Tuning a minibinder against a mycobacterial DUF3562 protein

The starting design was a 92-residue minibinder that laid its first two helices against a DUF3562 domain-containing protein from Mycobacteriaceae. All structures and outcomes described here are computed predictions, and none has been tested experimentally.

Target sequence: MLKIDEGEQIANVQDRLMKRFTDVPAEQVSATVAQAHKHFITSTVRDYVALLVERRAHAELQASLHRRG

Starting binder: SMKEILFALIKYIDRVAEERGYDDEEVYNELVEKIVMEAAGKKYEEAVEIIKNVFDEFIEKAKSEKQKKFFKELKEEVVEEYKELVEKAENQ

The two are predicted to dock like this:
Amino acid sequence: MLKIDEGEQIANVQDRLMKRFTDVPAEQVSATVAQAHKHFITSTVRDYVALLVERRAHAELQASLHRRG
Amino acid sequence: SMKEILFALIKYIDRVAEERGYDDEEVYNELVEKIVMEAAGKKYEEAVEIIKNVFDEFIEKAKSEKQKKFFKELKEEVVEEYKELVEKAENQ
């Protein structure tokens, strides 16, 4: 029972991405993470969800900056 | 641990795939996610076979010779890196 729960893991993902993508509004970062998290809602293996959510959200945020630039 | 190995492997895969230019980003993401989900909690020797089998599945269903070549070449690099990561983990 020493693992942090999935919700806290996702909150940590949001915090890290907000710090990395300072040019993106925090609400957009949060929405992007939430959409990526929803992608894995049916997965039976939960231990890697936060990793995969961060990977997808990072790629999407990076792509959104590329379109603006 | 397997989690640490998979974290390191994913970073390696993403770097190589970006340098080579993946043909279809969503198909590539599906492959990576399937590897992680199937290898989770497996023994090191089971996970290497899972990695190979996932690559072989995507190679067989590839829609073009370009996509097939991409996955064939990536498979070789990924399997080798996985074995190196396992070897380091076992020597600690």

From the binder's first helix, K3, L6 and F7 met target D47, Y48 and L51, while D14 formed a salt bridge with target R55. On the second helix, N29 hydrogen-bonded to that arginine, and E26 and E33 both paired with target R56. Binder V36, M37 and the loop residue A40 covered a nonpolar patch made of target F40, V45, Y48 and L52.

Each variant was built on the current lead, initially this design, and compared with it. Swaps were carried forward only when the variant became the new lead.

Once R15K and E26R were introduced together, the predicted interaction strengthened. Position 15 had no steady target contact with either side chain. Position 26 gave up its salt bridge to target R56 and formed one with target E60, despite the nearby positive charge of target R67. Binder E25 also came to rest against target A59. This comparison alone could not divide the credit, and both swaps entered the current lead.

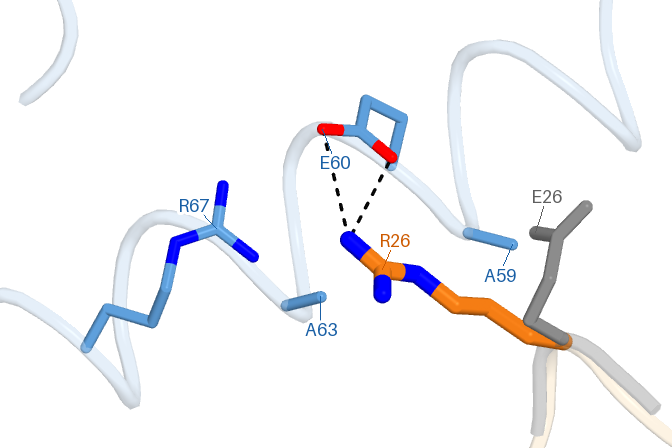
E26R near target A59, E60, A63 and R67, with the old binder laid onto the new pose, the old side chain gray, the new one orange and target residues blue. Dashes in these pictures mark polar contacts in a single prediction; the text counts only contacts that most of the models share.

The next swap was E33D, and the computed verdict was destabilizing for binding. Aspartate kept the contact with target F40 and the salt bridge to target R56. However, binder R26 lost target E60, and binder M37 traded target S43 and L52 for V45. The shorter acid may have held its partners only by shifting the helix.

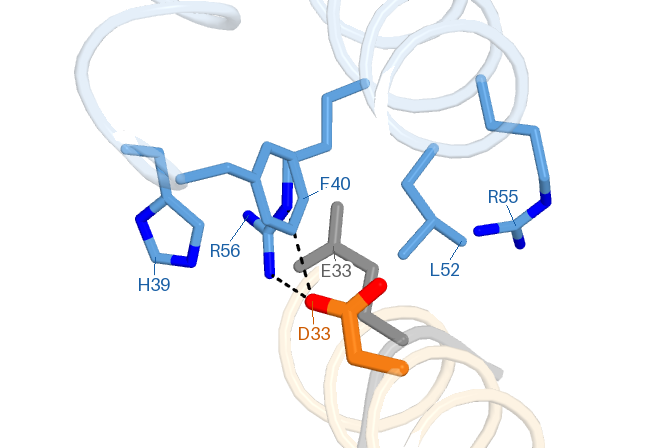
E33D with target F40, L52, R55 and R56.

With E25N installed, the design was predicted to be an inferior binder. Glutamate had hydrogen-bonded to target H58 and leaned on A59. Asparagine, shorter and uncharged, did neither and bonded to target Q62 instead, apparently a poor exchange.

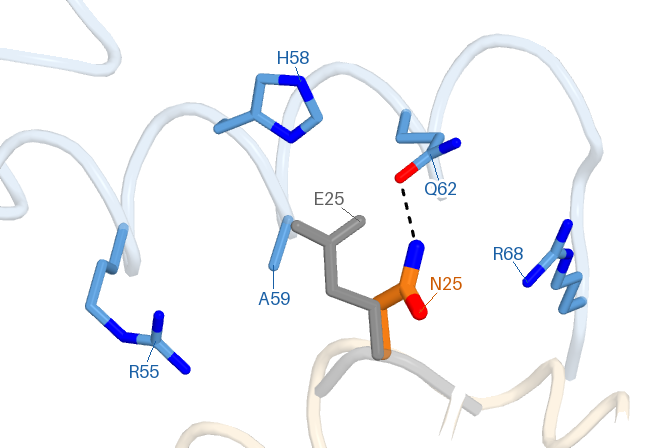
E25N with target H58, A59 and Q62.

After V27A was made, the modelled interaction grew stronger. Neither residue had a steady target contact, although binder V32 now settled against target R55. Alanine favors helices more than valine does, which may have helped, but the contacts offer little explanation. V27A joined the current lead.

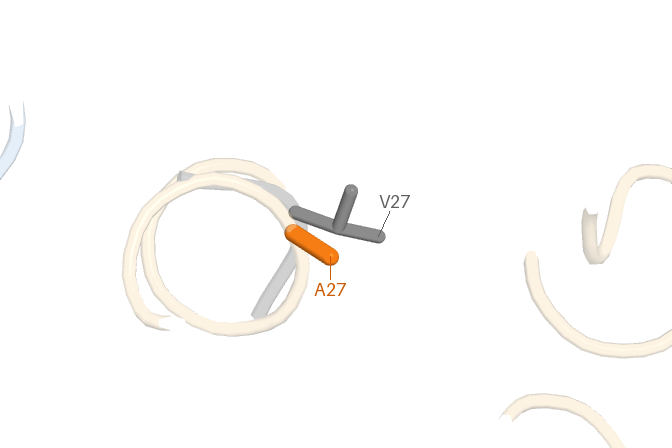
V27A, with no target residue close enough to be drawn.

For E33G, the prediction was strongly destabilizing for binding. Glycine surrendered both target F40 and the salt bridge to target R56, and only grazed L52. Binder E30 took over the pairing with R56, yet this did not rescue the variant. The lost surface contact and glycine's tendency to loosen a helix are both plausible causes.

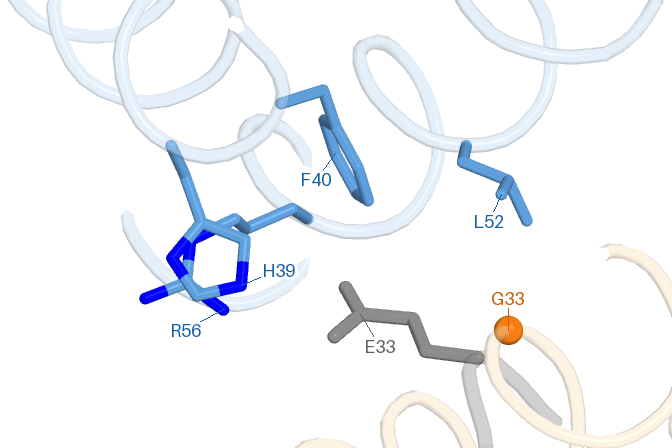
E33G with target F40, L52 and R56.

Carrying E25K, the design was expected to bind less well. Lysine still lay against target A59 but lost the hydrogen bond to H58. Together with the asparagine result, this suggested that the histidine contact mattered and that a long side chain alone was insufficient.

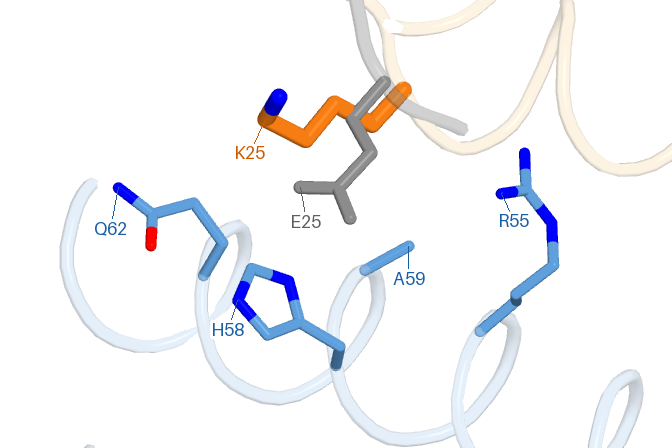
E25K with target H58, A59 and Q62.

When F7L and N29W were introduced together, the predicted interaction weakened sharply. F7 had touched target Y48 and L51, whereas leucine merely brushed L51. Tryptophan at 29 lay across target R55 and A59 without asparagine's hydrogen bond to R55, and binder E25 lost both its partners. Reduced nonpolar coverage, crowding by the large ring, or both could have been responsible.

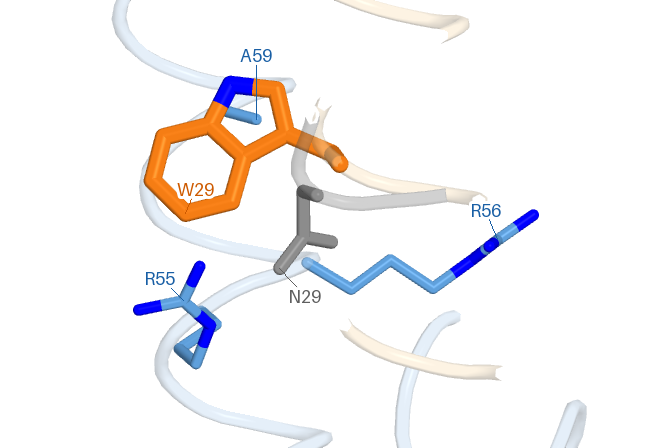
N29W with target R55, R56 and A59.

The change R26E was computed to be strongly destabilizing for binding. The restored glutamate lost the salt bridge to target E60, which would be expected to repel it, and found no steady partner. Binder E25 also let go of target H58 and A59. Because K15 remained in place, this reversal supported arginine at 26 as a contributor to the earlier gain.

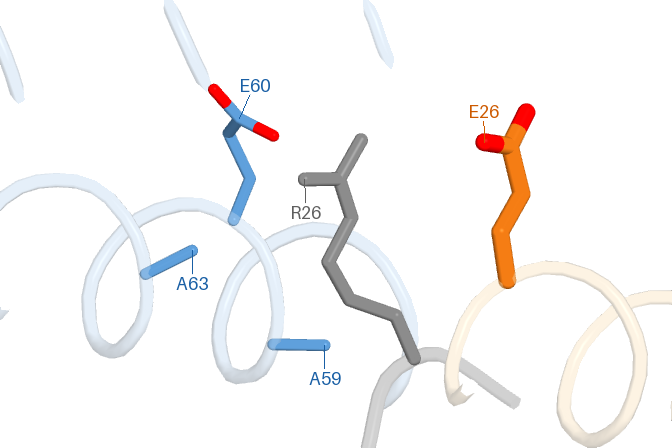
R26E with target A59, E60 and A63.

With M37L in place, the design was predicted to be a superior binder. Methionine had touched target S43 and L52. Leucine kept L52 and exchanged the polar serine for target F40 and V45, so its compact, branched shape seemed to suit this nonpolar patch. M37L became part of the current lead.

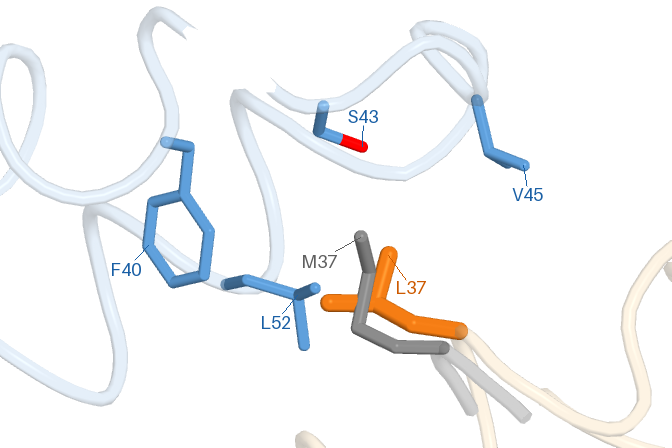
M37L with target F40, S43, V45 and L52.

Once V36F was introduced, the modelled interaction weakened. Valine had rested on target Y48, and phenylalanine reached L51 and L52 as well, but binder L37 lost target V45. The ring may have been too bulky for its neighbor to stay seated, a reminder that wider contact need not mean a better fit.

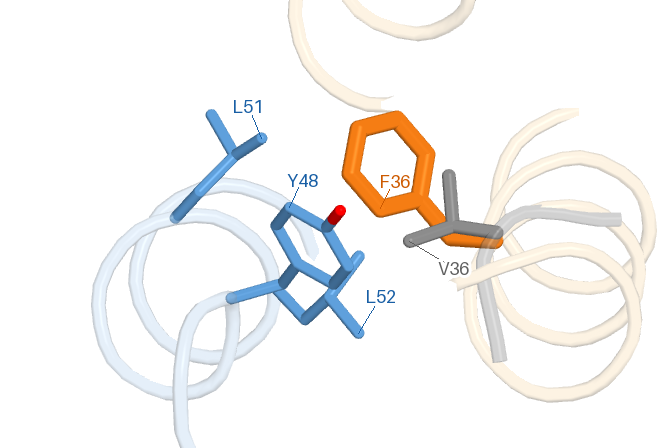
V36F with target Y48, L51 and L52.

The verdict on R26T was a predicted destabilization of binding. Arginine had lain along target A59 and paired with E60, while threonine made no steady contact. As with R26E, binder E25 lost target H58 and A59, and binder N29 lay less closely against target R55. Arginine thus appeared to hold this whole stretch of helix in place.

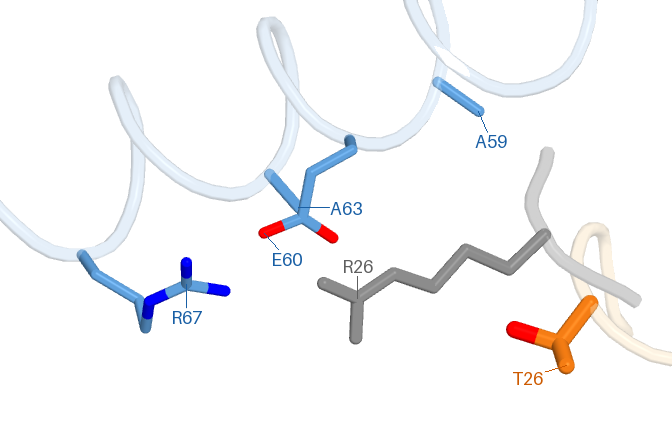
R26T with target A59, E60, A63 and R67.

With D14S installed, the design was expected to be a far poorer binder. Serine still hydrogen-bonded to target R55 but could not replace aspartate's salt bridge, and binder A40 slipped off target Y48. A neutral hydroxyl seemed a weak substitute for a charged partner to this arginine.

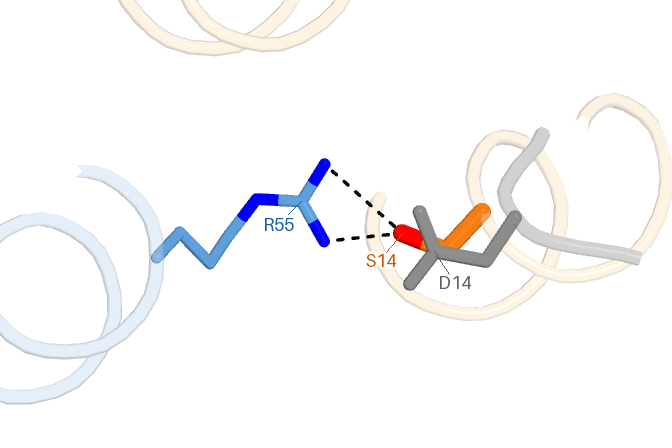
D14S with target R55.

After E25A was made, the predicted interaction became much weaker. Alanine lost the hydrogen bond to target H58 and all steady contact with H58 and A59. Elsewhere, binder L37 lost target V45. Asparagine and lysine had each kept some hold on the target, which may explain why they cost less.

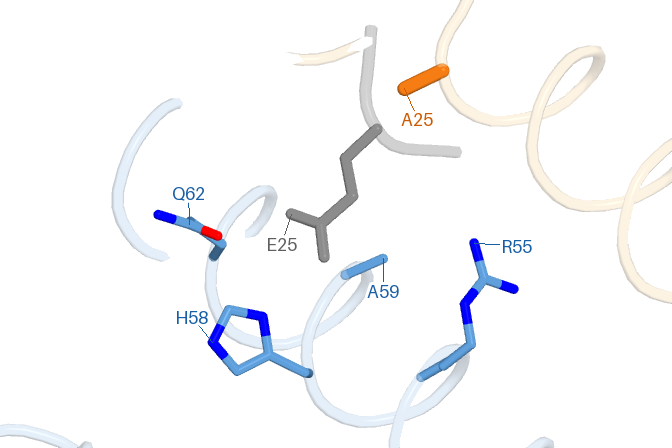
E25A with target H58, A59 and Q62.

The next variant combined E25Q and A40K, and its computed verdict was strongly destabilizing for binding. Glutamine kept target A59 but bonded to Q62 in place of H58. Lysine at 40 retained target Y48, reached V45 and formed a salt bridge with D47, while binder L37 lost target F40. The new salt bridge did not save the pair, and neither swap could be blamed individually.

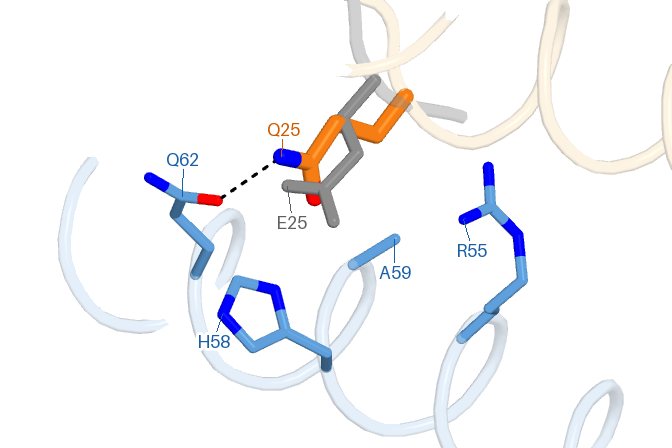
E25Q with target H58, A59 and Q62.

Carrying A40R, the design was predicted to be an inferior binder. Arginine kept alanine's contact with target Y48 and added V45, but formed no salt bridge with D47. The contacts do not show a clear loss, though an unpaired charge beside nonpolar residues may have been costly.

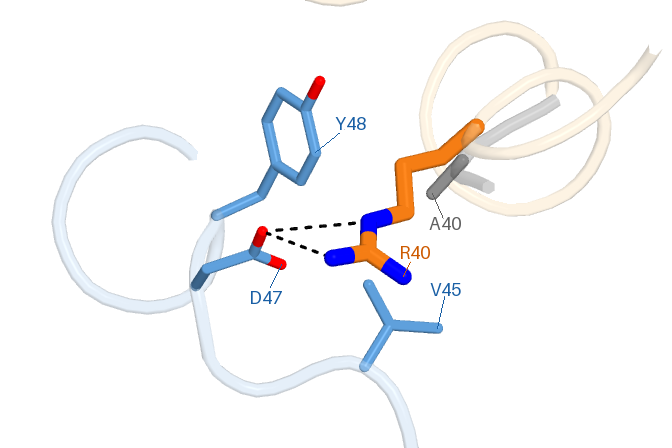
A40R with target V45, D47 and Y48.

Once I10V and E33R were introduced, the modelled interaction weakened greatly. Valine at 10 kept isoleucine's contact with target R55 and added L51. Arginine at 33 touched target F40 and L52 but lost the salt bridge to R56, and binder L37 lost target F40. Placing a positive charge near R56 is a plausible cause, although the swaps were not tested separately.

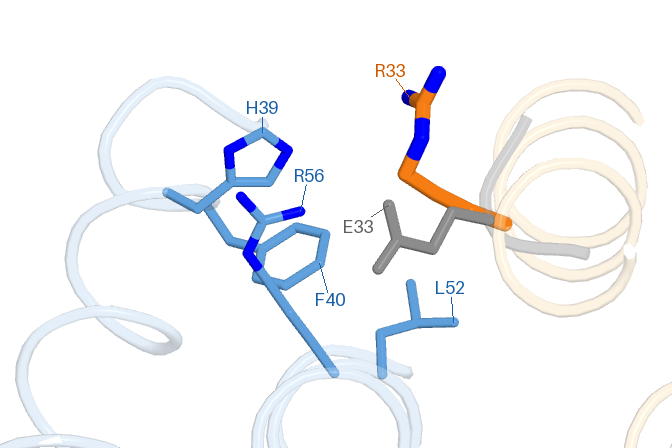
E33R with target F40, L52 and R56.

For I10T, the prediction was stabilizing for binding. Isoleucine had pressed against target R55, whereas threonine only skimmed L51 and R55, and binder V36 gained target L52. A smaller, more polar neighbor may have suited the arginine, but the contacts do not settle the reason. I10T was carried into the current lead.

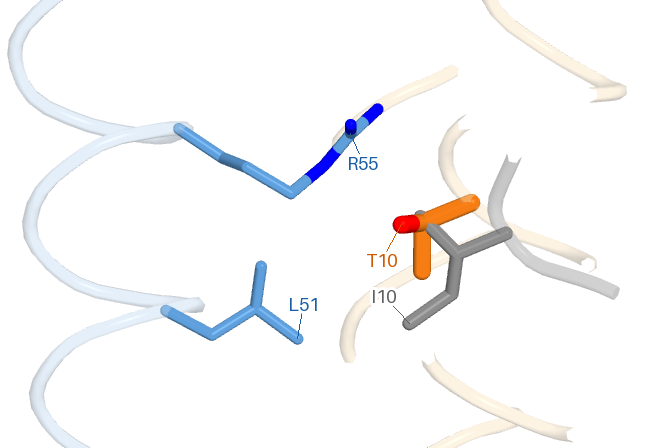
I10T with target L51 and R55.

With D14E installed, the design was expected to bind far less well. The salt bridge to target R55 survived, but binder E25 lay less closely against target H58, and binder R26 came off target A59. The extra methylene may have displaced these contacts. Taken with D14S, this suggested that position 14 needed both a negative charge and a short reach.

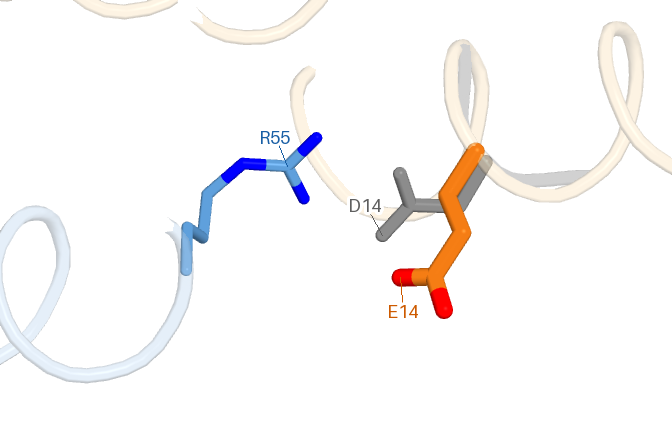
D14E with target R55.

When L6I was introduced, the predicted interaction weakened. Both side chains rested on target Y48, so the contacts do not explain the difference. Isoleucine branches closer to the backbone and may have fitted the helix or the tyrosine ring less well.

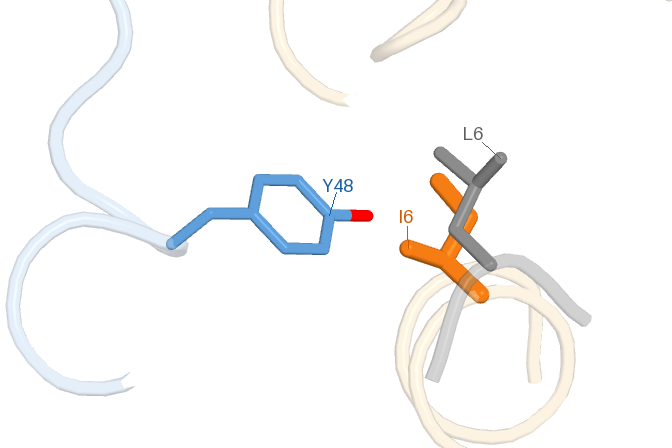
L6I with target Y48.

The best design overall carried I10T, R15K, E26R, V27A and M37L. It was predicted to bind far better than the starting design, and its interface was modelled with confidence.

Final binder: SMKEILFALTKYIDKVAEERGYDDERAYNELVEKIVLEAAGKKYEEAVEIIKNVFDEFIEKAKSEKQKKFFKELKEEVVEEYKELVEKAENQ

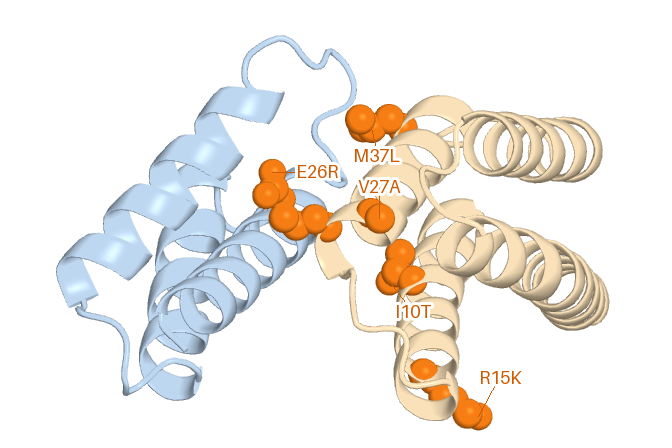
The whole final complex, with the target pale blue, the binder pale orange and the side chains that differ from the start shown as orange spheres.

The predictions favor a binder that covers the target's nonpolar patch with side chains of closely matched size. Binder K3, L6, F7, V36 and A40 surrounded target Y48, with F7 also meeting L51, while L37 lay against target F40 and L52. Leucine was preferred to methionine at 37 and to isoleucine at 6. Phenylalanine at 36 and arginine at 40 added contacts yet lowered predicted binding.

Along the target's charged helix, the predictions favor partners with the appropriate charge and reach. These were aspartate at binder position 14 for target R55, glutamate at 33 for R56, glutamate at 25 for H58, and arginine at 26 for E60. Asparagine at 29 supplied a further hydrogen bond to target R55, though it was never changed alone. Threonine at 10 and alanine at 27 were also favored, despite little or no direct contact. The changes to avoid, by these predictions, are removing or reversing the paired charges, lengthening the acid at 14, shortening the acid at 33, and adding bulk over the nonpolar patch.